# Designing a minibinder against a titin-like protein

The target is a titin-like protein from the insect group Neoptera, and the sequence used here may represent a single domain. Its binding site consists largely of loops, with a hydrophobic patch beside a cluster of acidic side chains.

Target sequence: MANISVSAPEIQEVLPKVTPLKDIVVNEGQPAAFRAQVTGKPVPKVSWYREGALIPTSPDFQMSFEGTTASLVLNTTYEEDSGLFTLRAVNSAGQVESTARLTVKSKD

Starting minibinder, 90 residues: SREEEERLERLIEEAAEEIMALIEEAQKEPEPTTVTLKAEIMGLPVTITLTVDPEIDEYSKETIARLIRRQVRKREKERRRRERRRRRRR

Backbone model:
């Protein structure tokens, strides 16, 4: 009679990988969106920062992570939104970041 | 005016402090929750809604104040557009 044993599956961890964010230049009032592909095992948790401060999810800063696409969308931009935006992806294997600049030009 | 700008900043700061208090209470819940503040700032109604993840302890008043200012500017632009359309018709 053959012994049957069930071992826990081997957990493969993969450090997060993100595609580089691209700088964005828009006129005030136009929308802006940052998008990146994010992979890793376990699936990374993503967070967005502006000038080093966490951006909470809100209707003004809409965030999604569907499939492998992480997105931050500003439906309307104001000049004071200008600055460095950072996507951080974290899982049990580690973390990676990508940073890009949003420039919102004044209408005047 | 400079006086109006200073008053606006004080009101925004007060609203941000209120939202920070709501965040602190929401962080006591085990799962993400939504906080909402409804306020009137310089005669403009603003509603600030955000999701609070209790595993995150990086919320800052400065970022919240920026959200409030964005809403104030949004409401101000909407009011100006309505006033232009009304004048053009009559």
């Amino acid at each position: 009679m053959a012994n049957i044993s069930v071992s826990a599956p081997e957990i493969q961890e993969v450090l997060p990988k993100v595609t580089p964010l691209k700088d964005i230049v828009v006129n005030e009032g136009q929308p802006a969106a940052f998008r990146a592909q994010v992979t890793g095992k376990p699936v990374p948790k993503v967070s967005w920062y502006r000038e080093g401060a966490l951006i909470p999810t809100s209707p003004d800063f809409q965030m999604s992570f569907e499939g492998t696409t992480a997105s931050l969308v500003l439906n309307t931009t104001y000049e004071e939104d200008s600055g460095l935006f950072t996507l951080r992806a974290v899982n049990s294997a580690g973390q990676v970041e990508s940073t890009a600049r949003l420039t919102v030009k004044s209408k005047d | 005016s400079r006086e109006e700008e200073e008053r606006l900043e004080r009101l925004i700061e007060e609203a941000a402090e209120e939202i920070m208090a709501l965040i602190e209470e929401a962080q006591k819940e085990p799962e993400p929750t939504t906080v909402t503040l409804k306020a009137e700032i310089m005669g403009l109604p603003v509603t600030i809604t955000l999701t609070v993840d209790p595993e995150i302890d990086e919320y800052s008043k400065e970022t919240i104040a920026r959200l409030i200012r964005r809403q104030v500017r949004k409401r101000e632009k909407e009011r100006r557009r309505r006033e232009r359309r009304r004048r053009r018709r009559r």

All structures and binding effects described here are computed estimates that only experiments could confirm.

In the starting model, the binder's second strand, second helix and the loop between them gathered around target Leu54, Pro56 and Phe61. Binder Thr51 made a backbone hydrogen bond with target Thr57, while arginines on the helix reached target Glu28, Asp60, Glu80 and Asp81. Each variant was made from, and compared with, the best design up to that point, called the parent. Changes always refer to binder positions.

## Around target Pro56

The predicted grip of the I64M variant on the target tightened. On the second helix, Ile64 had only grazed target Pro56, and methionine did the same. Elsewhere, binder Leu67 gained contact with that proline, and binder Arg70 stopped packing against target Asp60. The flexible methionine may have let the helix settle differently, but its own contacts did not explain the gain. I64M was carried forward.

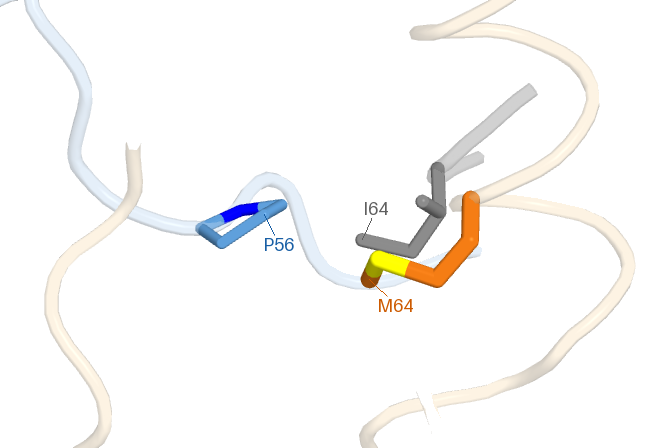
I64M beside target Pro56, with the old side chain in gray, the new one in orange and the target in blue. Each close-up shows one of several predicted models, with close polar atoms joined by dashes; the text goes by what most predictions agree on, which may be fewer bonds.

Under L67R, predicted binding was severely impaired. Leu67, also on the second helix, had rested against target Pro56 and Phe61, whereas the arginine variant could not be placed reliably on the target. Burying a charge against nonpolar rings means stripping away its water with little in return, which probably accounted for the loss. Leu67 stayed.

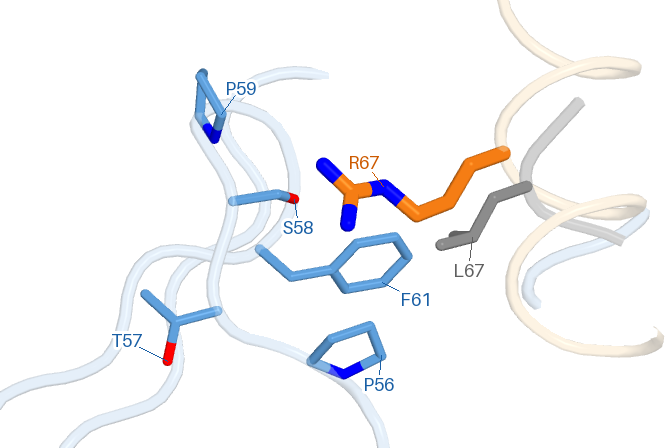
L67R laid onto the parent's pose, near target Pro56, Pro59 and Phe61.

After L50Y, modelled binding was worse than the parent's. Leu50, on the second strand, had leaned on target Pro56. Tyrosine kept that contact and also reached target Ser58, so touching more of the target was no guarantee of improvement. The large, rigid ring may have fitted less comfortably than an aliphatic side chain, and the change was dropped.

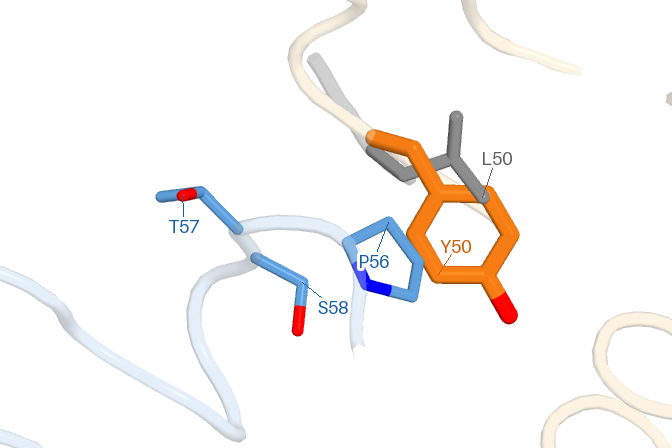
L50Y beside target Pro56, Thr57 and Ser58.

T63M, on the second helix, was predicted to favor binding. In the parent, Thr63 had only skimmed target Ala53, Leu54 and Pro56. Methionine lay against all three and against target Ile55, suggesting that its longer, nonpolar chain filled space that threonine had left open. The gain came even though binder Lys77 now sat near the similarly charged target Lys107. T63M joined I64M in the parent.

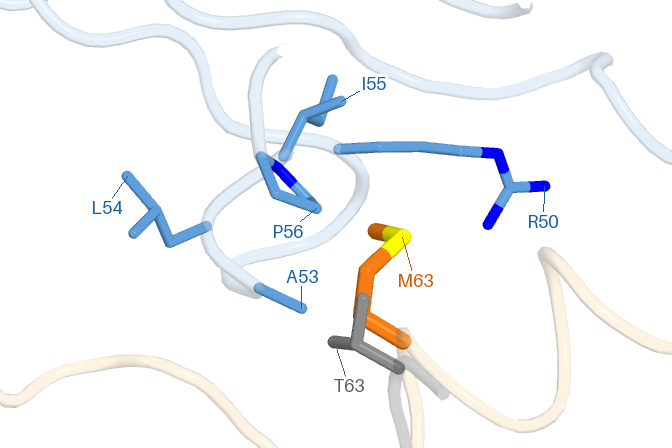
T63M with target Arg50, Ala53, Leu54, Ile55 and Pro56.

## The acidic cluster near target Phe61

The model suggested that R70K greatly hindered recognition of the target. From the second helix, Arg70 had formed salt bridges with target Asp60 and Asp81, packed against target Phe61, Tyr78 and Asp81, and hydrogen-bonded to the backbone of target Thr76. With lysine, no trustworthy complex emerged. Positive charge alone seemed insufficient, perhaps because lysine lacks the flat guanidinium group that lets arginine donate hydrogen bonds in several directions. The parent kept Arg70.

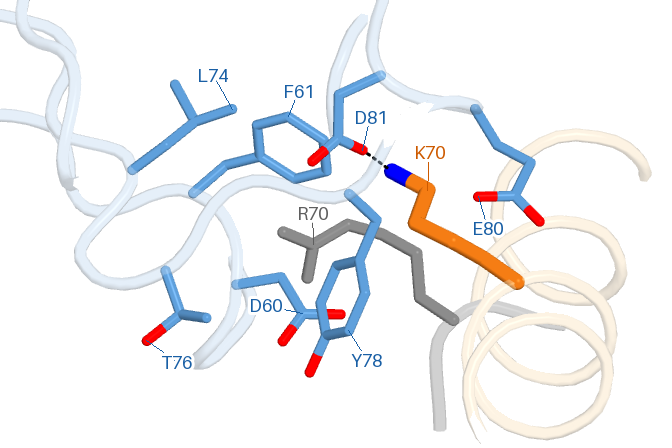
R70K among target Asp60, Phe61, Thr76, Tyr78 and Asp81.

With R70F engineered in, the binder was expected to be a far looser partner. Its position on the target became uncertain. Phenylalanine could in principle have packed against target Phe61 and Tyr78, but it could supply neither arginine's salt bridges nor its hydrogen bond. The change was discarded.

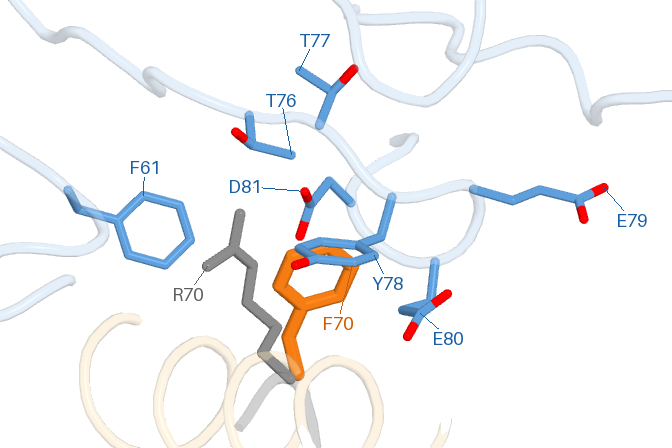
R70F overlaid on the parent's pose, with target Phe61, Thr76, Tyr78 and Asp81.

The computed grip of the R70S variant loosened sharply. Arginine's network gave way to a complex with no well-defined arrangement. Serine can form hydrogen bonds, but it is uncharged and was probably too short to span the gap to the target's aspartates. The parent was unchanged.

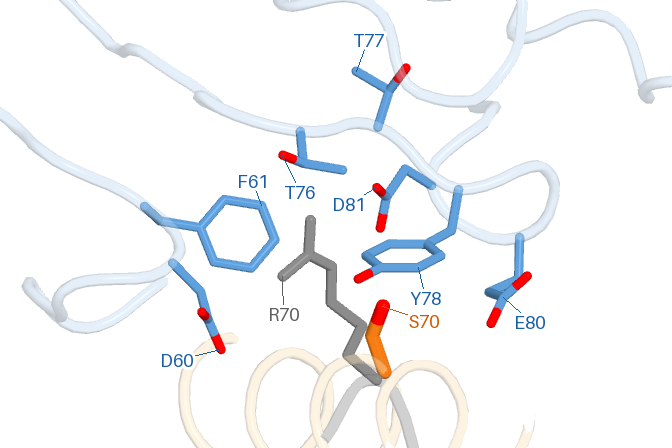
R70S placed in the parent's pose, with target Asp60, Phe61, Thr76 and Asp81.

## Across the binder's loop, strand and helix

Predicted binding under E58K was badly impaired. In the binder's loop, Glu58 had made a salt bridge with target Arg88 and a hydrogen bond to target Tyr49, while lying against that tyrosine and target Leu54. Lysine retained only a glancing contact with the leucine. Reversing the charge apparently removed an anchor for the loop, and Glu58 was retained.

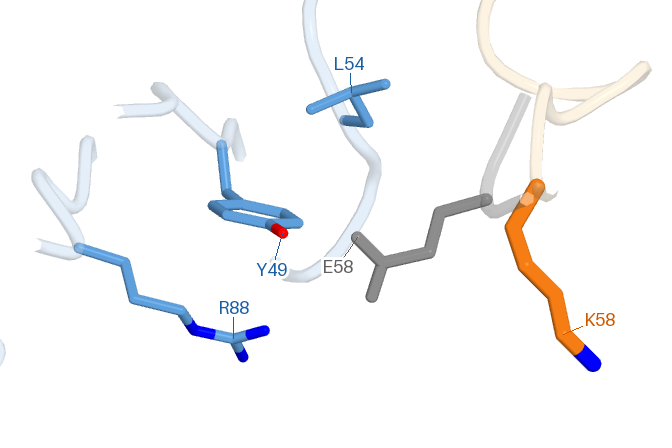
E58K with target Tyr49, Leu54 and Arg88.

After R70M, modelled binding fell far below the parent's. No dependable binding geometry was found. Methionine resembles the long, flexible stem of arginine but lacks the charged tip that had engaged target Asp60 and Asp81. Together with the lysine, phenylalanine and serine variants, this suggested that the position needed reach, charge and hydrogen-bond geometry at once. Arg70 again stayed.

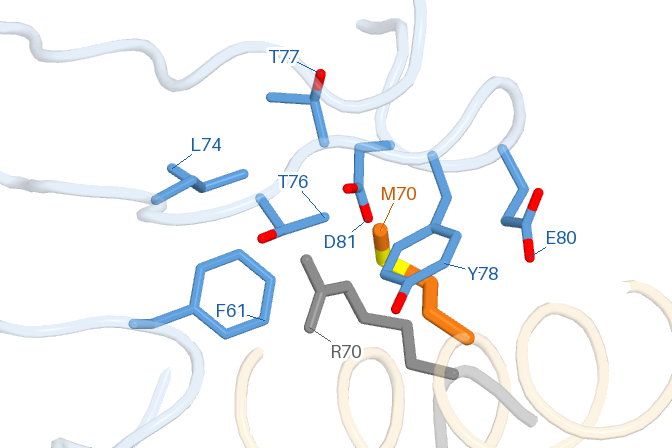
R70M superimposed on the parent's pose, near target Phe61, Thr76, Tyr78 and Asp81.

L50K, on the second strand, was predicted to disfavor binding strongly. Leucine had covered part of target Pro56, whereas the lysine variant found no convincing placement and was set aside. As at binder position 67, a charged group seemed poorly suited to the proline's nonpolar ring. Tyrosine's smaller penalty was consistent with this, since it still offered a broad hydrophobic surface.

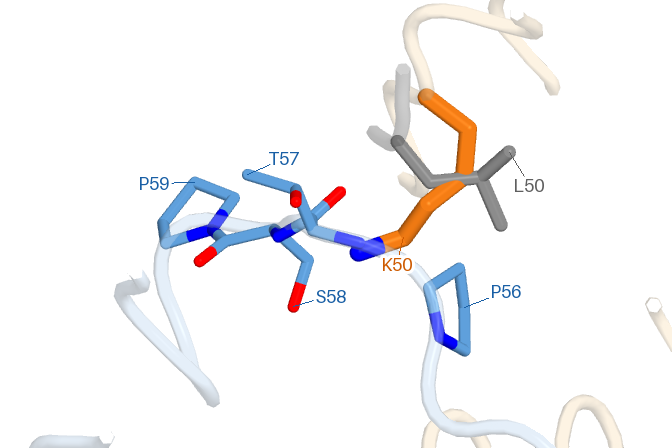
L50K laid onto the parent's pose, beside target Pro56 through Pro59.

The model indicated that R73E seriously hindered recognition. Further along the second helix, Arg73 had formed salt bridges with target Glu28 and Glu80 and rested on target Tyr78. With glutamate, the complex could not be modelled with confidence. The likely cause was repulsion, as an acid would now face the target's own acids. The change was not kept.

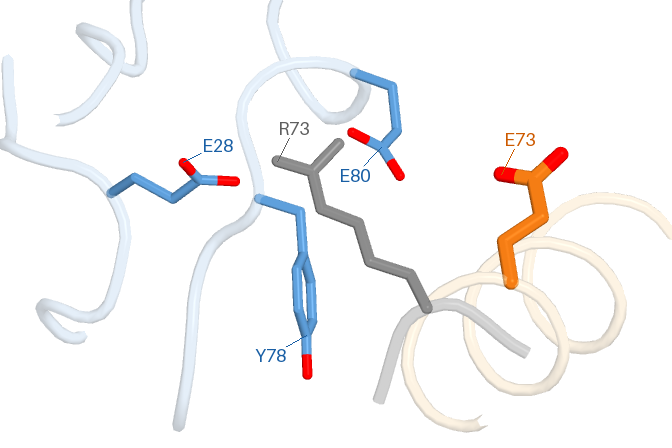
R73E overlaid on the parent's pose, with target Glu28, Tyr78 and Glu80.

Introducing S60G made the binder a much looser predicted partner. Ser60, in the loop leading into the second helix, had merely brushed target Ala53, yet the glycine variant had no reliable bound arrangement. So faint a contact did not explain the loss. Glycine may have made the loop too flexible to hold its neighbors in place, and Ser60 remained.

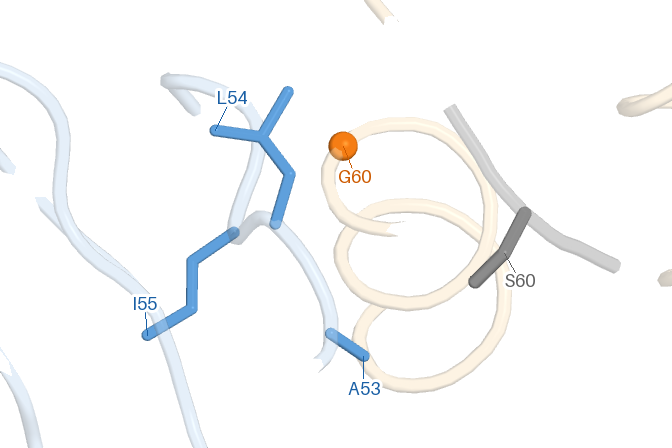
S60G placed in the parent's pose, near target Ala53, Leu54 and Ile55.

## Along the binder's helices

The predicted grip of the R80E variant neither tightened nor loosened appreciably. Neither arginine nor glutamate made a lasting target contact from this position, far along the second helix. Binder Glu55 lost its salt bridge with target Lys45, while binder Lys77 was no longer close to target Lys107. Charge reversal seemed tolerable where the side chain had no steady partner, but the change was not adopted.

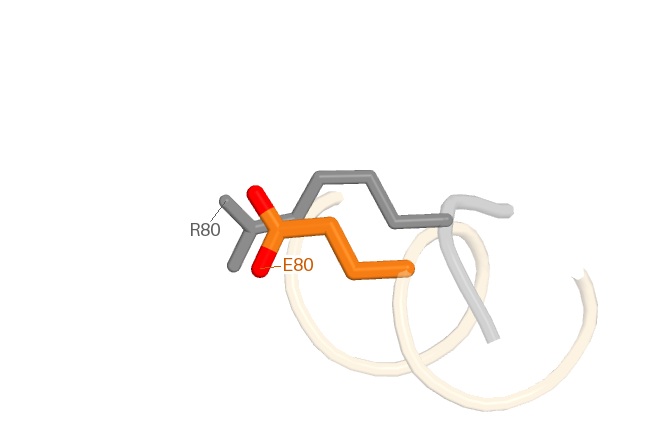
R80E, with no target residue close enough to draw.

Under R66Y, predicted binding was greatly improved. Binder Arg66 had pressed against target Arg50, putting like charges side by side. Tyrosine kept that packing, added contacts with target Phe61 and Asp81, and hydrogen-bonded to the aspartate. It probably helped both by relieving repulsion and by offering a ring and a hydroxyl to a mixed aromatic and polar surface.

Elsewhere, binder Thr51 gained packing against target Thr57, as did binder Lys74 against target Tyr78, although the bridge from binder Glu55 to target Lys45 was lost. R66Y entered the parent alongside T63M+I64M.

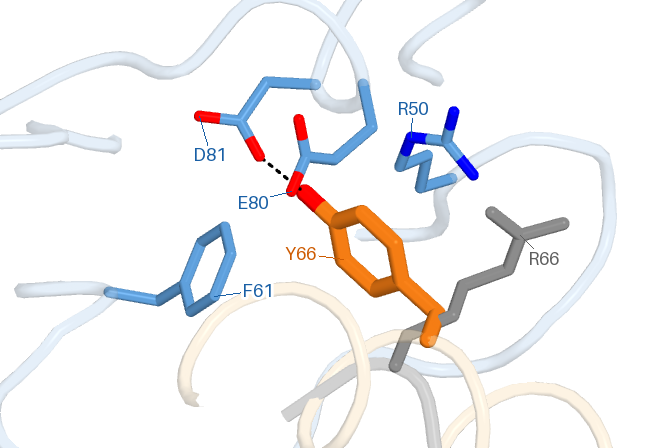
R66Y with target Arg50, Phe61, Glu80 and Asp81.

After A21R, computed binding was about on par with the parent's. This position lay on the first helix, where neither alanine nor arginine engaged the target consistently. That probably explained why the added bulk and charge mattered little. Ala21 was retained.

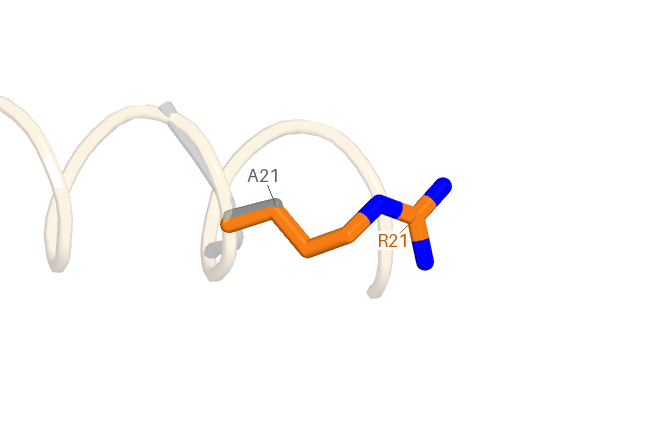
A21R, with no target residue near enough to be shown.

## The target's Pro56 and Tyr78 loops

Together, L50I+A65R+Q71D were predicted to favor binding. Isoleucine preserved leucine's contact with target Pro56, and binder position 65 had no steady target contact before or after. Binder Gln71 had hydrogen-bonded to target Asp60, whereas the new aspartate had no persistent partner on the target. Binder Ile56 also lost its packing against target Leu54. These contacts did not explain the gain, and no single change could be credited. All three were carried forward.

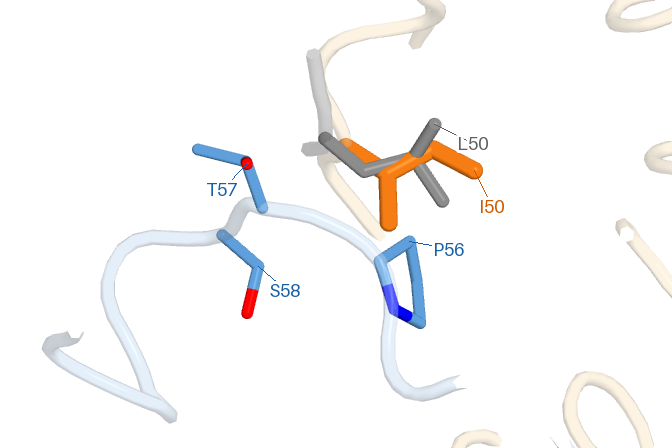
L50I beside target Pro56, Thr57 and Ser58.

The model suggested that R73Y had little effect on recognition. In this parent, Arg73 had made salt bridges with target Glu28, Glu79 and Glu80 and packed against target Tyr78 and Glu80. Tyrosine instead hydrogen-bonded to target Glu28 and lay against both it and target Tyr78, while binder Lys77 lost its packing with those two residues. The new interactions apparently offset the lost ones. Read alongside R73E, this implied that the position could do without a positive charge but tolerated a negative one poorly. The parent kept Arg73.

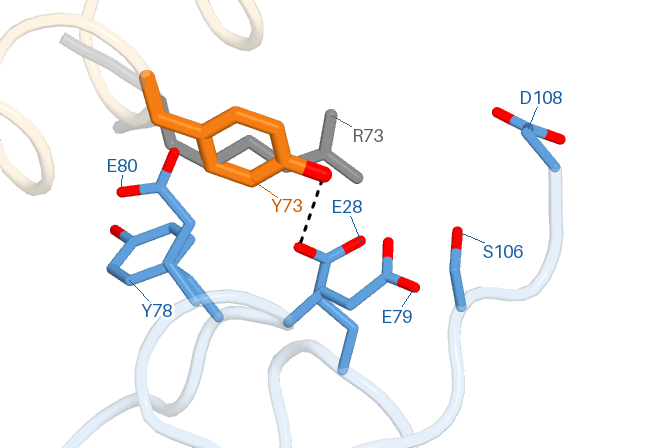
R73Y with target Glu28, Tyr78, Glu79 and Glu80.

With S60D built in, the binder was expected to be a far looser partner. Serine's light touch on target Ala53 disappeared, and the aspartate made no steady contact of its own. Binder Ile50 came away from target Pro56, and binder Thr51 lost both its backbone hydrogen bond and its packing with target Thr57. Binder Tyr59 and Tyr66 gained contacts with target Gly52 and Glu80, respectively, while binder Glu9 approached the similarly charged target Glu79.

This pattern suggested that the binder had shifted and its strand had lifted off. Since glycine had also fared badly, serine may have served mainly to shape the loop. S60D was discarded.

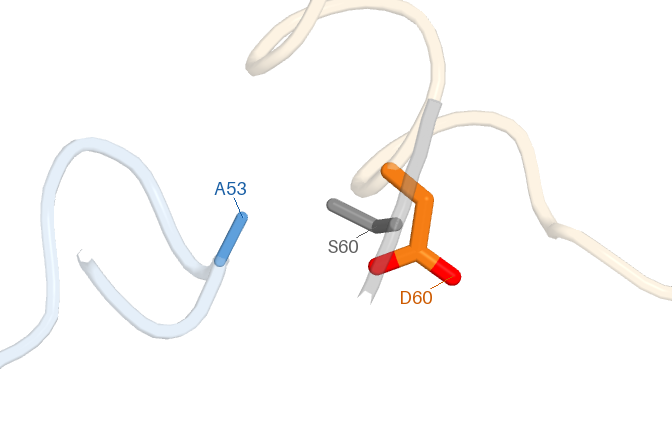
S60D near target Ala53.

## The whole interface

The best design carried L50I+T63M+I64M+A65R+R66Y+Q71D. Its predicted binding was far better than that of the starting design, and its interface was modelled with confidence.

Final sequence: SREEEERLERLIEEAAEEIMALIEEAQKEPEPTTVTLKAEIMGLPVTITITVDPEIDEYSKEMMRYLIRRDVRKREKERRRRERRRRRRR

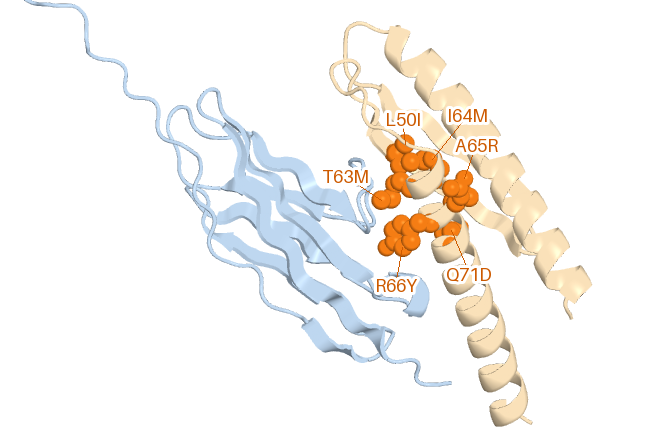
The final complex, with the target in pale blue, the binder in pale orange and the side chains that differ from the start as orange spheres.

The predictions favored nonpolar cover around target Pro56: leucine or isoleucine at binder position 50, a long methionine at 63 and leucine at 67. Binder Tyr59 added to this cover, and binder Met64 seemed to help indirectly. Beside the patch, binder Thr51 paired its backbone with target Thr57, and the acidic binder Glu58 engaged target Tyr49 and Arg88.

Toward the acidic cluster, the predictions favored arginine at binder position 70 over every replacement tried, tyrosine at 66 opposite target Arg50 and Asp81, and either arginine or tyrosine at 73. In the final model, binder Lys74 and Lys77 also lay against target Tyr78, and binder Lys77 and Arg80 formed salt bridges with target Glu28 and Asp108, respectively, though the value of those contacts was not isolated.

The predictions argued against a positive charge at binder positions 50, 58, 66 or 67, a bulky tyrosine at 50, an acid at 73, and glycine or aspartate in place of binder Ser60, however lightly that serine touched the target.